# A nanobody against a DUF4440 domain-containing protein

Target, a DUF4440 domain-containing protein from Microbacteriaceae: MTTRDDQGRSVDQAQEALHEAMRGGDVSHLRELLYEGLAFELPGESVIGRAADLDAHASGATRFDKLSELHRSTLEHDGHGRTSSLVDIVVFDGGHRIEARMMYRRYWSIIEGRWQVVAGSAEPSA

Starting nanobody, numbered sequentially along the chain: QVQLQESGGGLVQAGGSLRLSCAASGNIFSSTTFGWYRQAPGKEREFVAAILSKRVTVYADSVKGRFTISRDNAKNTVYLQMNSLKPEDTAVYYCASWDSDYWGQGTQVTVSS

Folding the sequences together gives this model.
């Protein structure tokens, strides 16, 4: 049985909304899907929070030209979930175009009636 | 398969402290992510804290600064140190593994004013 948030979304549907917001640089929807206390681990052991991630999208310092999910694995239990996504990206970052295959792991919880990412990581993948 | 057992709950006065433990069994403790959740009577279960690695922890706003999640891989145990407890913290506390579909049975925490 799939848990639904107040908007009627499963965690898979929330992940789709997140990827759509990332592709469009949609800060408003990103804010709704990312927990205020988010801790997200980047390659090289850097950690980014929600505010910094939103600022990167808002300023155009990060812009996704491509975000294609190749595979997804989802675990869900009573209002919390984990998504693992293998994704091909083309991202414009700091004036450079970067093309990579990434494994995104996101840990979701329903908070204030919405699925939100509370923690996660992104690592390069072969 | 991970099996989880919470302990450490009880009755405490407001301002007091408790340390909850979540003993995990199974072969993958060090590679798994754990969360603490709580459920008060008549309310939905809510997120409290999560730990991915020793450096990465996340807390609900209502507990930030008062609660600390930690893990001891040698003992296959996750802890929730709860300080400055308030009556609003009264709930059954559940440990969950985010890498499997397992919850513990819960441990009751009651904070009296």
């Amino acid at each position: 049985m799939t848990t639904r948030d107040d908007q009627g979304r499963s965690v898979d549907q929330a992940q789709e909304a997140l990827h759509e917001a990332m592709r469009g640089g949609d800060v408003s929807h990103l804010r709704e899907l990312l927990y205020e206390g988010l801790a997200f681990e980047l390659p090289g052991e850097s950690v980014i929070g929600r505010a910094a991630d939103l600022d990167a999208h808002a300023s155009g310092a990060t812009r996704f030209d491509k975000l294609s999910e190749l595979h997804r694995s989802t675990l869900e239990h009573d209002g919390h979930g984990r998504t693992s996504s293998l994704v091909d990206i083309v991202v414009f970052d700091g004036g450079h175009r970067i093309e990579a295959r990434m494994m995104y792991r996101r840990y979701w919880s329903i908070i204030e009636g919405r699925w939100q990412v509370v923690a996660g990581s992104a690592e390069p993948s072969a | 398969q991970v099996q989880l057992q919470e302990s450490g709950g009880g009755l405490v006065q407001a301002g007091g402290s408790l340390r909850l433990s979540c003993a995990a069994s199974g072969n993958i403790f060090s590679s798994t992510t754990f969360g603490w959740y709580r459920q008060a009577p008549g309310k939905e279960r809510e997120f409290v804290a999560a730990i991915l690695s020793k450096r990465v922890t996340v807390y609900a706003d209502s507990v930030k600064g008062r609660f600390t999640i930690s893990r001891d891989n040698a003992k296959n145990t996750v802890y929730l140190q709860m300080n400055s407890l308030k009556p609003e913290d009264t709930a059954v506390y559940y440990c969950a593994s985010w890498d499997s579909d397992y919850w513990g049975q819960g441990t009751q925490v009651t904070v009296s004013s």

All structures and outcomes here are computed predictions of the interface, with no experiment behind them.

## CDR1, CDR2 and target Y107

The first design, L52Y/R55Q/D99E, had far lower predicted affinity than the starting nanobody, which remained the baseline. In CDR2, L52 had rested against target A119, while R55 had no stable partner. D99, in CDR3, had only grazed target R82 and Y107. The variant could not be docked reliably, so its contacts offered no explanation.

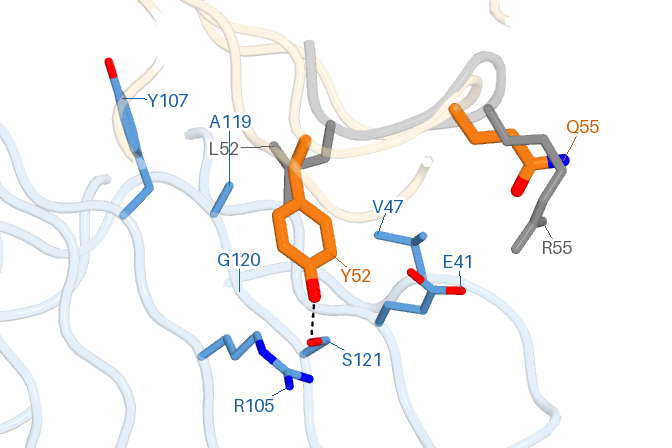
L52Y and R55Q near target E41, Y107 and A119, with old side chains in gray, new ones in orange and target residues in blue. Dashes in these pictures mark polar contacts in a single prediction; the description keeps to bonds found in a majority of the models.

T33S/R55N/S97R underperformed the baseline in silico. Of these residues, only T33 in CDR1 had engaged the target, both hydrogen bonding to Y107 and leaning on it. Serine keeps the hydroxyl but lacks the methyl group, which may have weakened that fit, though the variant's placement was too uncertain to tell.

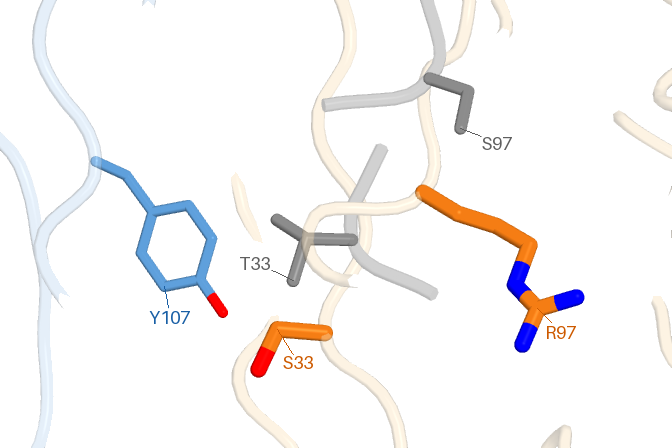
T33S and S97R, shown with target Y107.

With L52M/R55Y/V58T, predicted affinity was essentially unchanged, and the baseline stayed. M52 kept the contact with target A119 and also reached G120, while Y55 found no partner. V58 had lain against target Y35 and A39; T58 instead met V118 and hydrogen bonded to the backbone of G37.

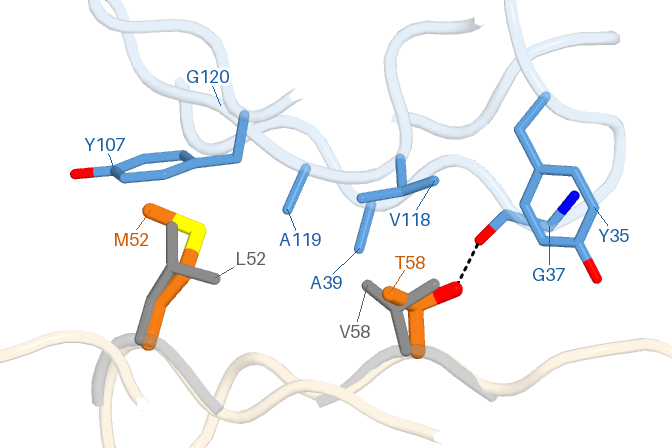
V58T and L52M with target Y35, G37, A39, V118, A119 and G120.

L52P/Y59R/Y102F also matched the baseline in silico and was not kept. P52 still met target A119, and F102 merely brushed H77. R59 preserved the hydrogen bond to target Y35, which comes from the binder's backbone and so can survive a change of side chain. Contacts gained elsewhere, including one from binder S53 to target E41, brought no net benefit.

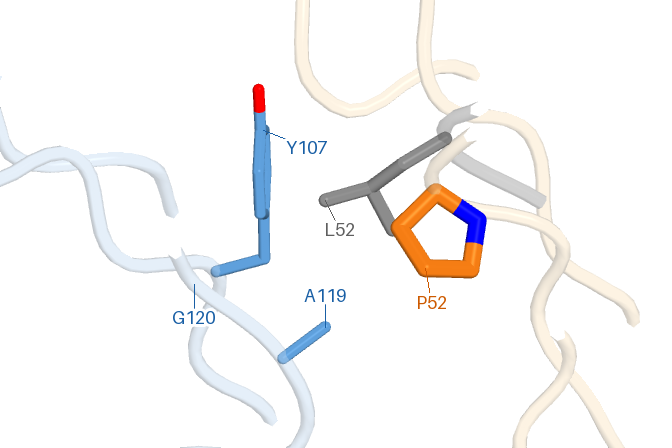
L52P beside target Y107, A119 and G120.

Predicted affinity fell sharply with T33R/R55L/D101T, and no dependable complex emerged. R55 and D101 had made little or no contact, which made T33R a plausible cause. A long, charged arginine may not fit where a compact threonine sat against target Y107.

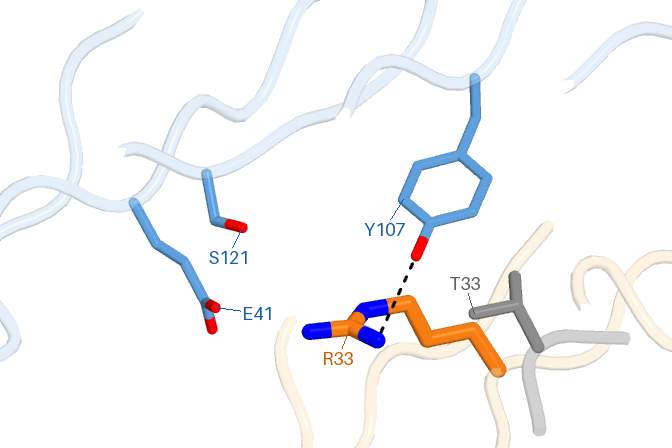
T33R with target E41, Y107 and S121.

## CDR3 around position 99

R55V/W98E/D99Y underperformed by a wide margin in silico, without settling into a credible pose. W98 had covered target Y107 and V118, and glutamate would put a charge on that largely nonpolar patch. The replacement of D99 by a bulky ring may also have contributed.

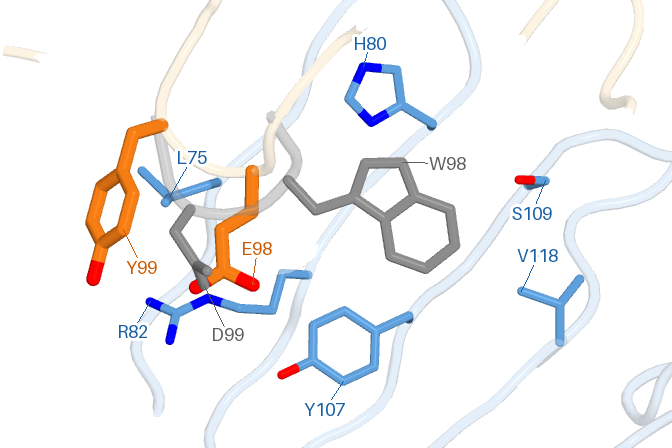
W98E and D99Y laid onto the baseline's pose, with target H80, R82, Y107 and V118.

For L52K/D99Y/Y102H, predicted affinity was again far lower, and the binding mode was unresolved. Lysine brought a charge to the position facing target A119, whereas Y102 had no lasting contact to lose. This design shared D99Y with the previous one.

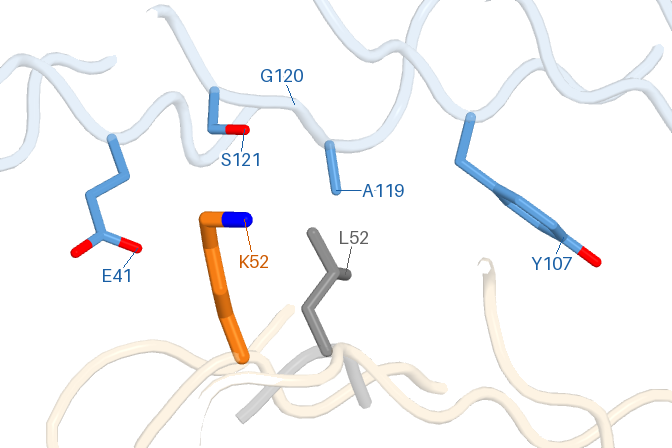
L52K near target E41, Y107, A119 and G120.

L52P/D99G/S100A fell far below the baseline in silico and could not be placed with confidence. Proline at 52 had been tolerated earlier, so suspicion fell on CDR3. D99 and S100 had only skimmed the target, S100 at L75, and may have mattered more for the shape of the loop.

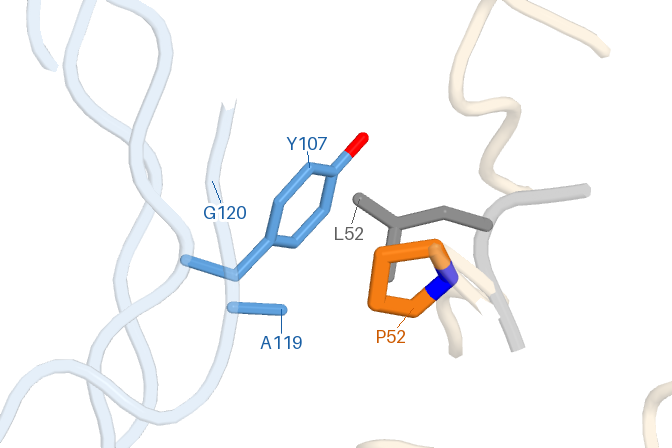
L52P with target Y107, A119 and G120.

A large drop in predicted affinity came with L52F/A96L/D99L, which also lacked a trustworthy pose. Phenylalanine added bulk opposite target A119, and A96 had not been a contact residue. By now, every replacement of D99 had accompanied a severe loss, although never as the only mutation.

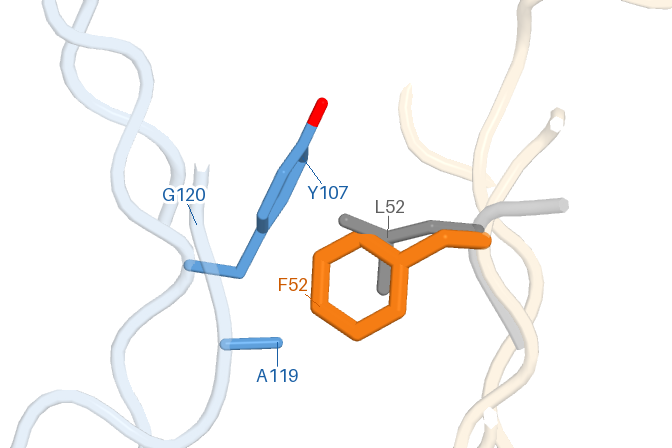
L52F laid onto the baseline's pose, beside target Y107, A119 and G120.

## CDR2 and the target strand at A39

R55K/V58I/S100R had lower predicted affinity than the baseline. Isoleucine might have crowded the space V58 occupied against target Y35 and A39, or arginine might have been too large near L75. Without a reliable model of the complex, neither idea could be checked.

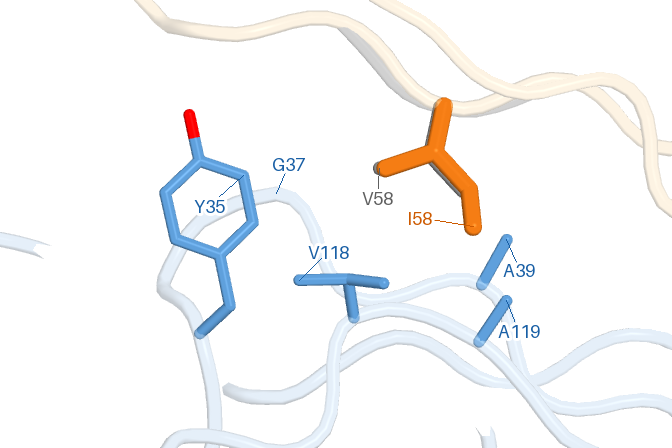
V58I laid onto the baseline's pose, with target Y35, A39 and V118.

K54R/V56G/W98F outperformed the starting nanobody in silico and became the baseline. K54 had no steady partner, but R54 lay along target E41 and E45 and formed salt bridges with both, pairing its positive charge with this acidic patch. G56 gave up only faint contacts. F98 lay against target R105, R106 and Y107, where W98 had covered Y107 and V118. Binder L52 moved from target A119 to A39 and F40, and binder R45 lost its salt bridge to target D78. With so much rearranged, no single mutation could take the credit.

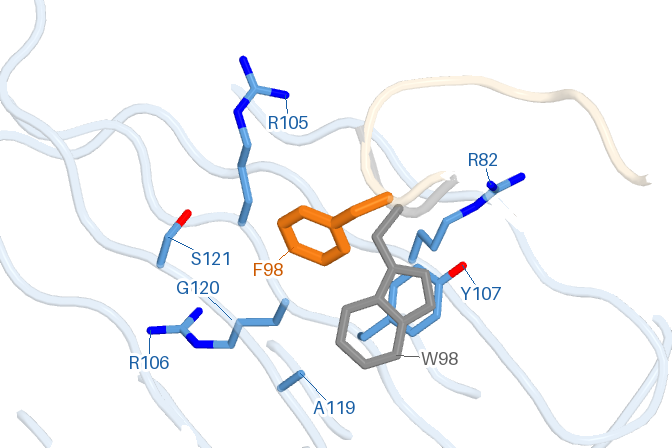
W98F with the old binder laid onto the new pose, near target R105, R106 and Y107.

Against this baseline, predicted affinity was far lower for T57D/Y59N/D99E. D57, like T57, hardly reached target A39, and N59 lost the backbone hydrogen bond to Y35. D99 had formed a salt bridge with target R105 in the new baseline, but E99 made only glancing contact. Since the charge was unchanged, side-chain length may have mattered.

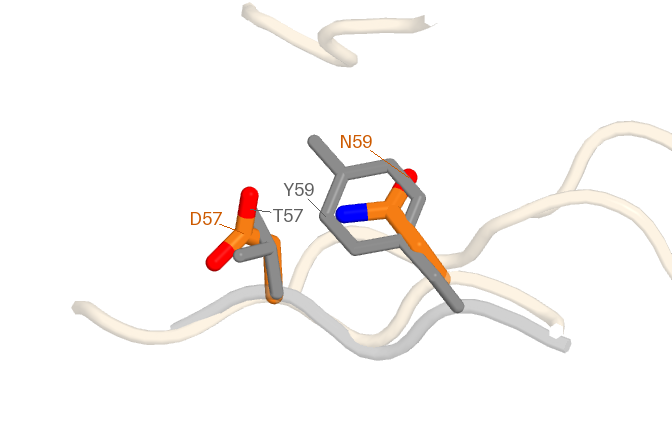
Y59N and T57D, with no target residue close enough to be drawn.

S53T/V58T/D101S strongly outperformed the baseline in silico and replaced it. The pose shifted, and T53 gave up the hydrogen bond from S53 to target E41. T58 kept valine's contact with target V118 and added a hydrogen bond to the backbone of G37, as suits a valine-shaped residue bearing a hydroxyl. D101 had rested on target L75, whereas S101 lay against H77 and bonded to it through the backbone. V58T had appeared earlier without a gain, so the benefit probably depended on the surrounding mutations.

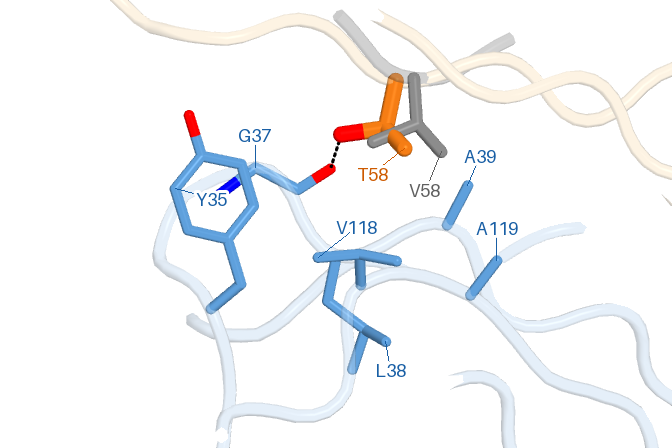
V58T among target Y35, G37, A39 and V118.

## Binder positions 55 and 101

S31L/R55G/S101D lowered predicted affinity. Position 31 stayed clear of the target. R55 had by now been hydrogen bonding to target E41 and the backbone of E45, while G55 scarcely touched E41. D101 lost the hold on target H77, and the binder's framework residue Y37 lost its contacts with target S109.

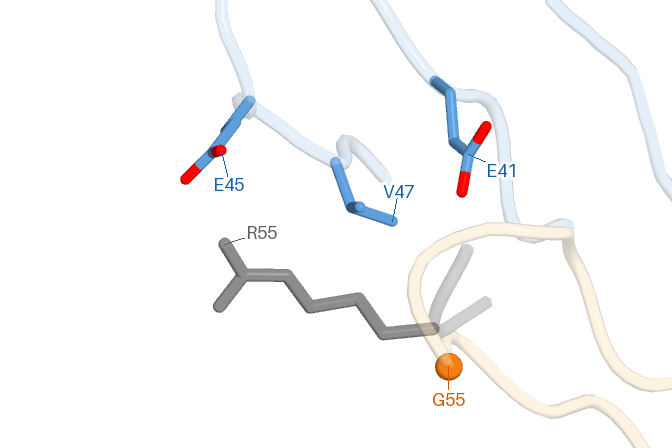
R55G near target E41, E45 and V47.

T32E/R55G/S101D raised predicted affinity and became the baseline. This time G55 kept a backbone hydrogen bond to target E41, and D101 lay against H77 and hydrogen bonded to it. Binder Y37 gained a hydrogen bond to target H80, and binder D99 gained one to Y107 while losing a salt bridge to R82. This design differed from the previous one only in carrying T32E instead of S31L. Neither residue had a steady target contact, so the reversal was not directly explained; an effect on CDR1 shape or overall charge was possible.

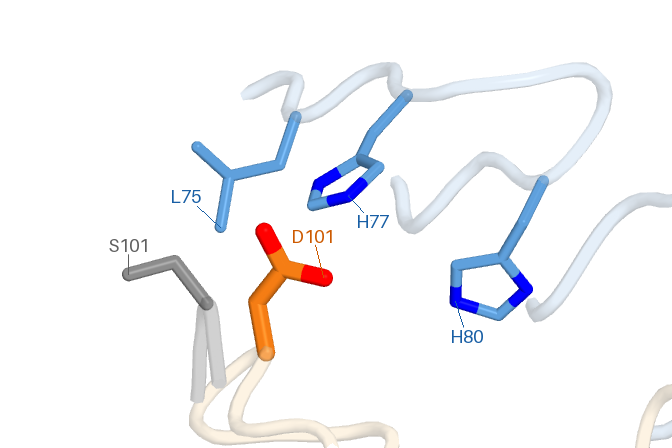
S101D with the old binder laid onto the new pose, beside target L75, H77 and H80.

## CDR2 beside target E41

R54S/G56K/D99N underperformed the new baseline badly in silico. R54 had formed a salt bridge with target E123 and hydrogen bonds to the backbone of L42 and G44; the short S54 bonded only to E41. K56 touched target V47, but the backbone bonds from binder positions 55 and 56 to E41 disappeared, suggesting that glycine had let the loop approach closely. N99 also lost the hydrogen bond to target Y107.

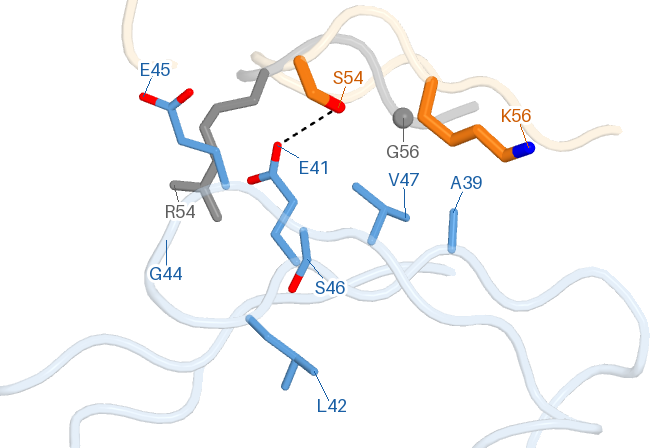
R54S and G56K with target E41, L42, G44, E45 and V47.

Predicted affinity was lower for R54W/T58S/Y59F. W54 lay against target E41 and E45 and kept the backbone bond to E41, but lacked arginine's other polar contacts. S58 hydrogen bonded to the backbones of target G37 and V118, yet lost the packing against V118, probably for want of the methyl group. F59 retained its backbone bond to target Y35, while binder D101 lost its hydrogen bond to H77.

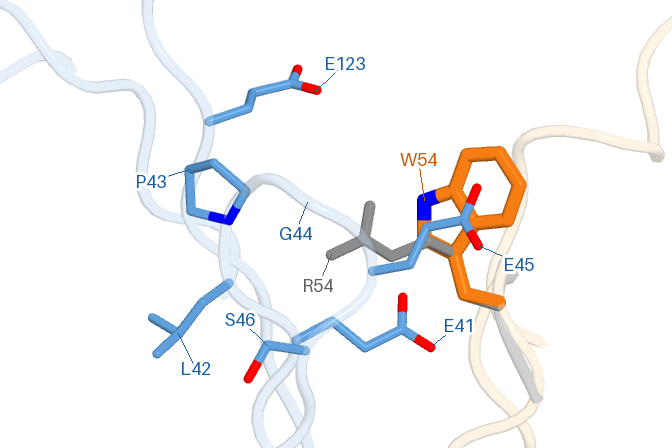
R54W with target E41, G44, E45 and E123.

T53V/R54L/F98L performed on a par with the baseline in silico and was not adopted. V53, like T53, only brushed target E41. L54 lay along target E41 and E45 and kept the backbone bond, so the salt bridge to E123 appeared dispensable in this combination. L98 preserved phenylalanine's contacts with target H80 and Y107 and added a backbone hydrogen bond to H80, suggesting that an aromatic ring was not essential.

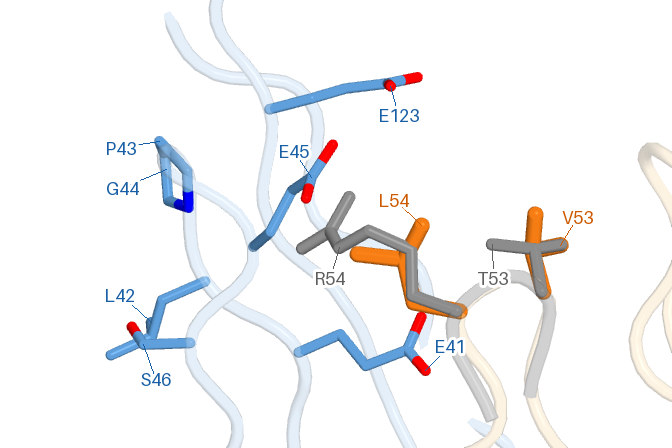
R54L and T53V with target E41, E45 and E123.

T33Y/Y59G/D99N gave far lower predicted affinity. Y33 still met target Y107, and it also reached G120 and hydrogen bonded to E41. However, binder G55 and G56 lost their backbone bonds to E41, perhaps displaced by the large ring. G59 kept its bond to target Y35, while N99 traded its contacts with Y107 for a backbone bond to R82.

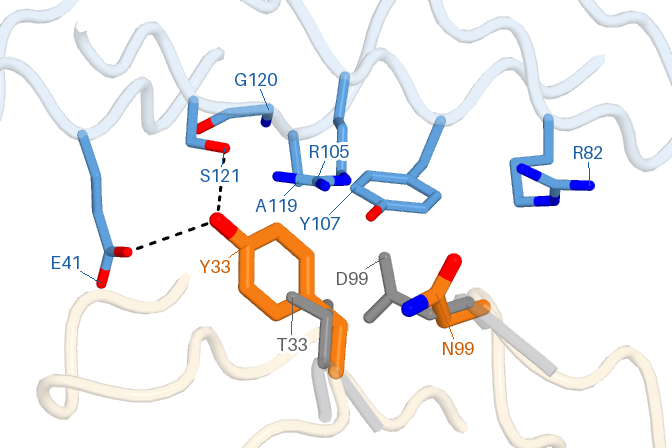
T33Y and D99N with target E41, R82, Y107 and G120.

## The interface as a whole

The best design carried T32E/S53T/K54R/R55G/V56G/V58T/W98F, with position 101 back at its original aspartate. Its interface was confidently modelled, and its predicted affinity was far higher than that of the starting nanobody.

Final nanobody: QVQLQESGGGLVQAGGSLRLSCAASGNIFSSETFGWYRQAPGKEREFVAAILTRGGTTYADSVKGRFTISRDNAKNTVYLQMNSLKPEDTAVYYCASFDSDYWGQGTQVTVSS

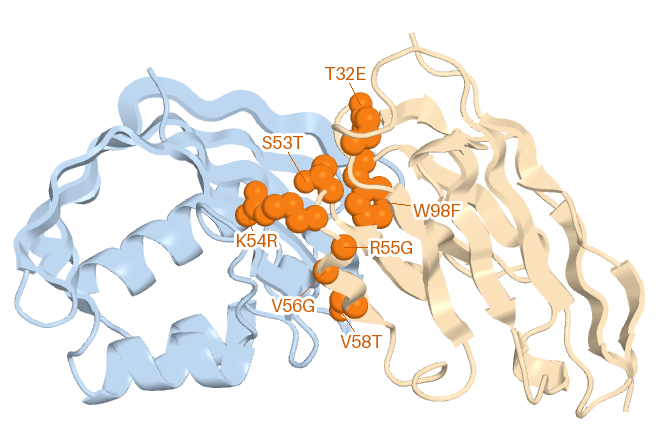
The final complex, with the target in pale blue, the binder in pale orange and the side chains that differ from the start as orange spheres.

The predictions favored a CDR2 whose backbone at positions 54 to 56 could hydrogen bond to target E41, with glycines at 55 and 56. Arginine at 54 added polar contacts, although leucine was tolerated. Threonine at 58 served both the backbone of target G37 and the nonpolar V118, and the backbone at 59 held target Y35. Position 52 suited a nonaromatic, hydrophobic side chain over target A119 and G120.

Around target Y107, the models preferred a compact threonine at 33, a hydrophobic phenylalanine or leucine at 98, and aspartate at 99. Binder D101 engaged target H77, and the framework residues Y37, F47 and W103 together covered target H77, H80, S109 and V118.

These preferences were inferred from mutations made in groups. With that caveat, the predictions argued against replacing T33, putting an aromatic ring or a charge at 52, or introducing glutamate at 98 or lysine at 56. Most consistently, they favored keeping D99: every design that replaced it, even with glutamate or asparagine, had far lower predicted affinity.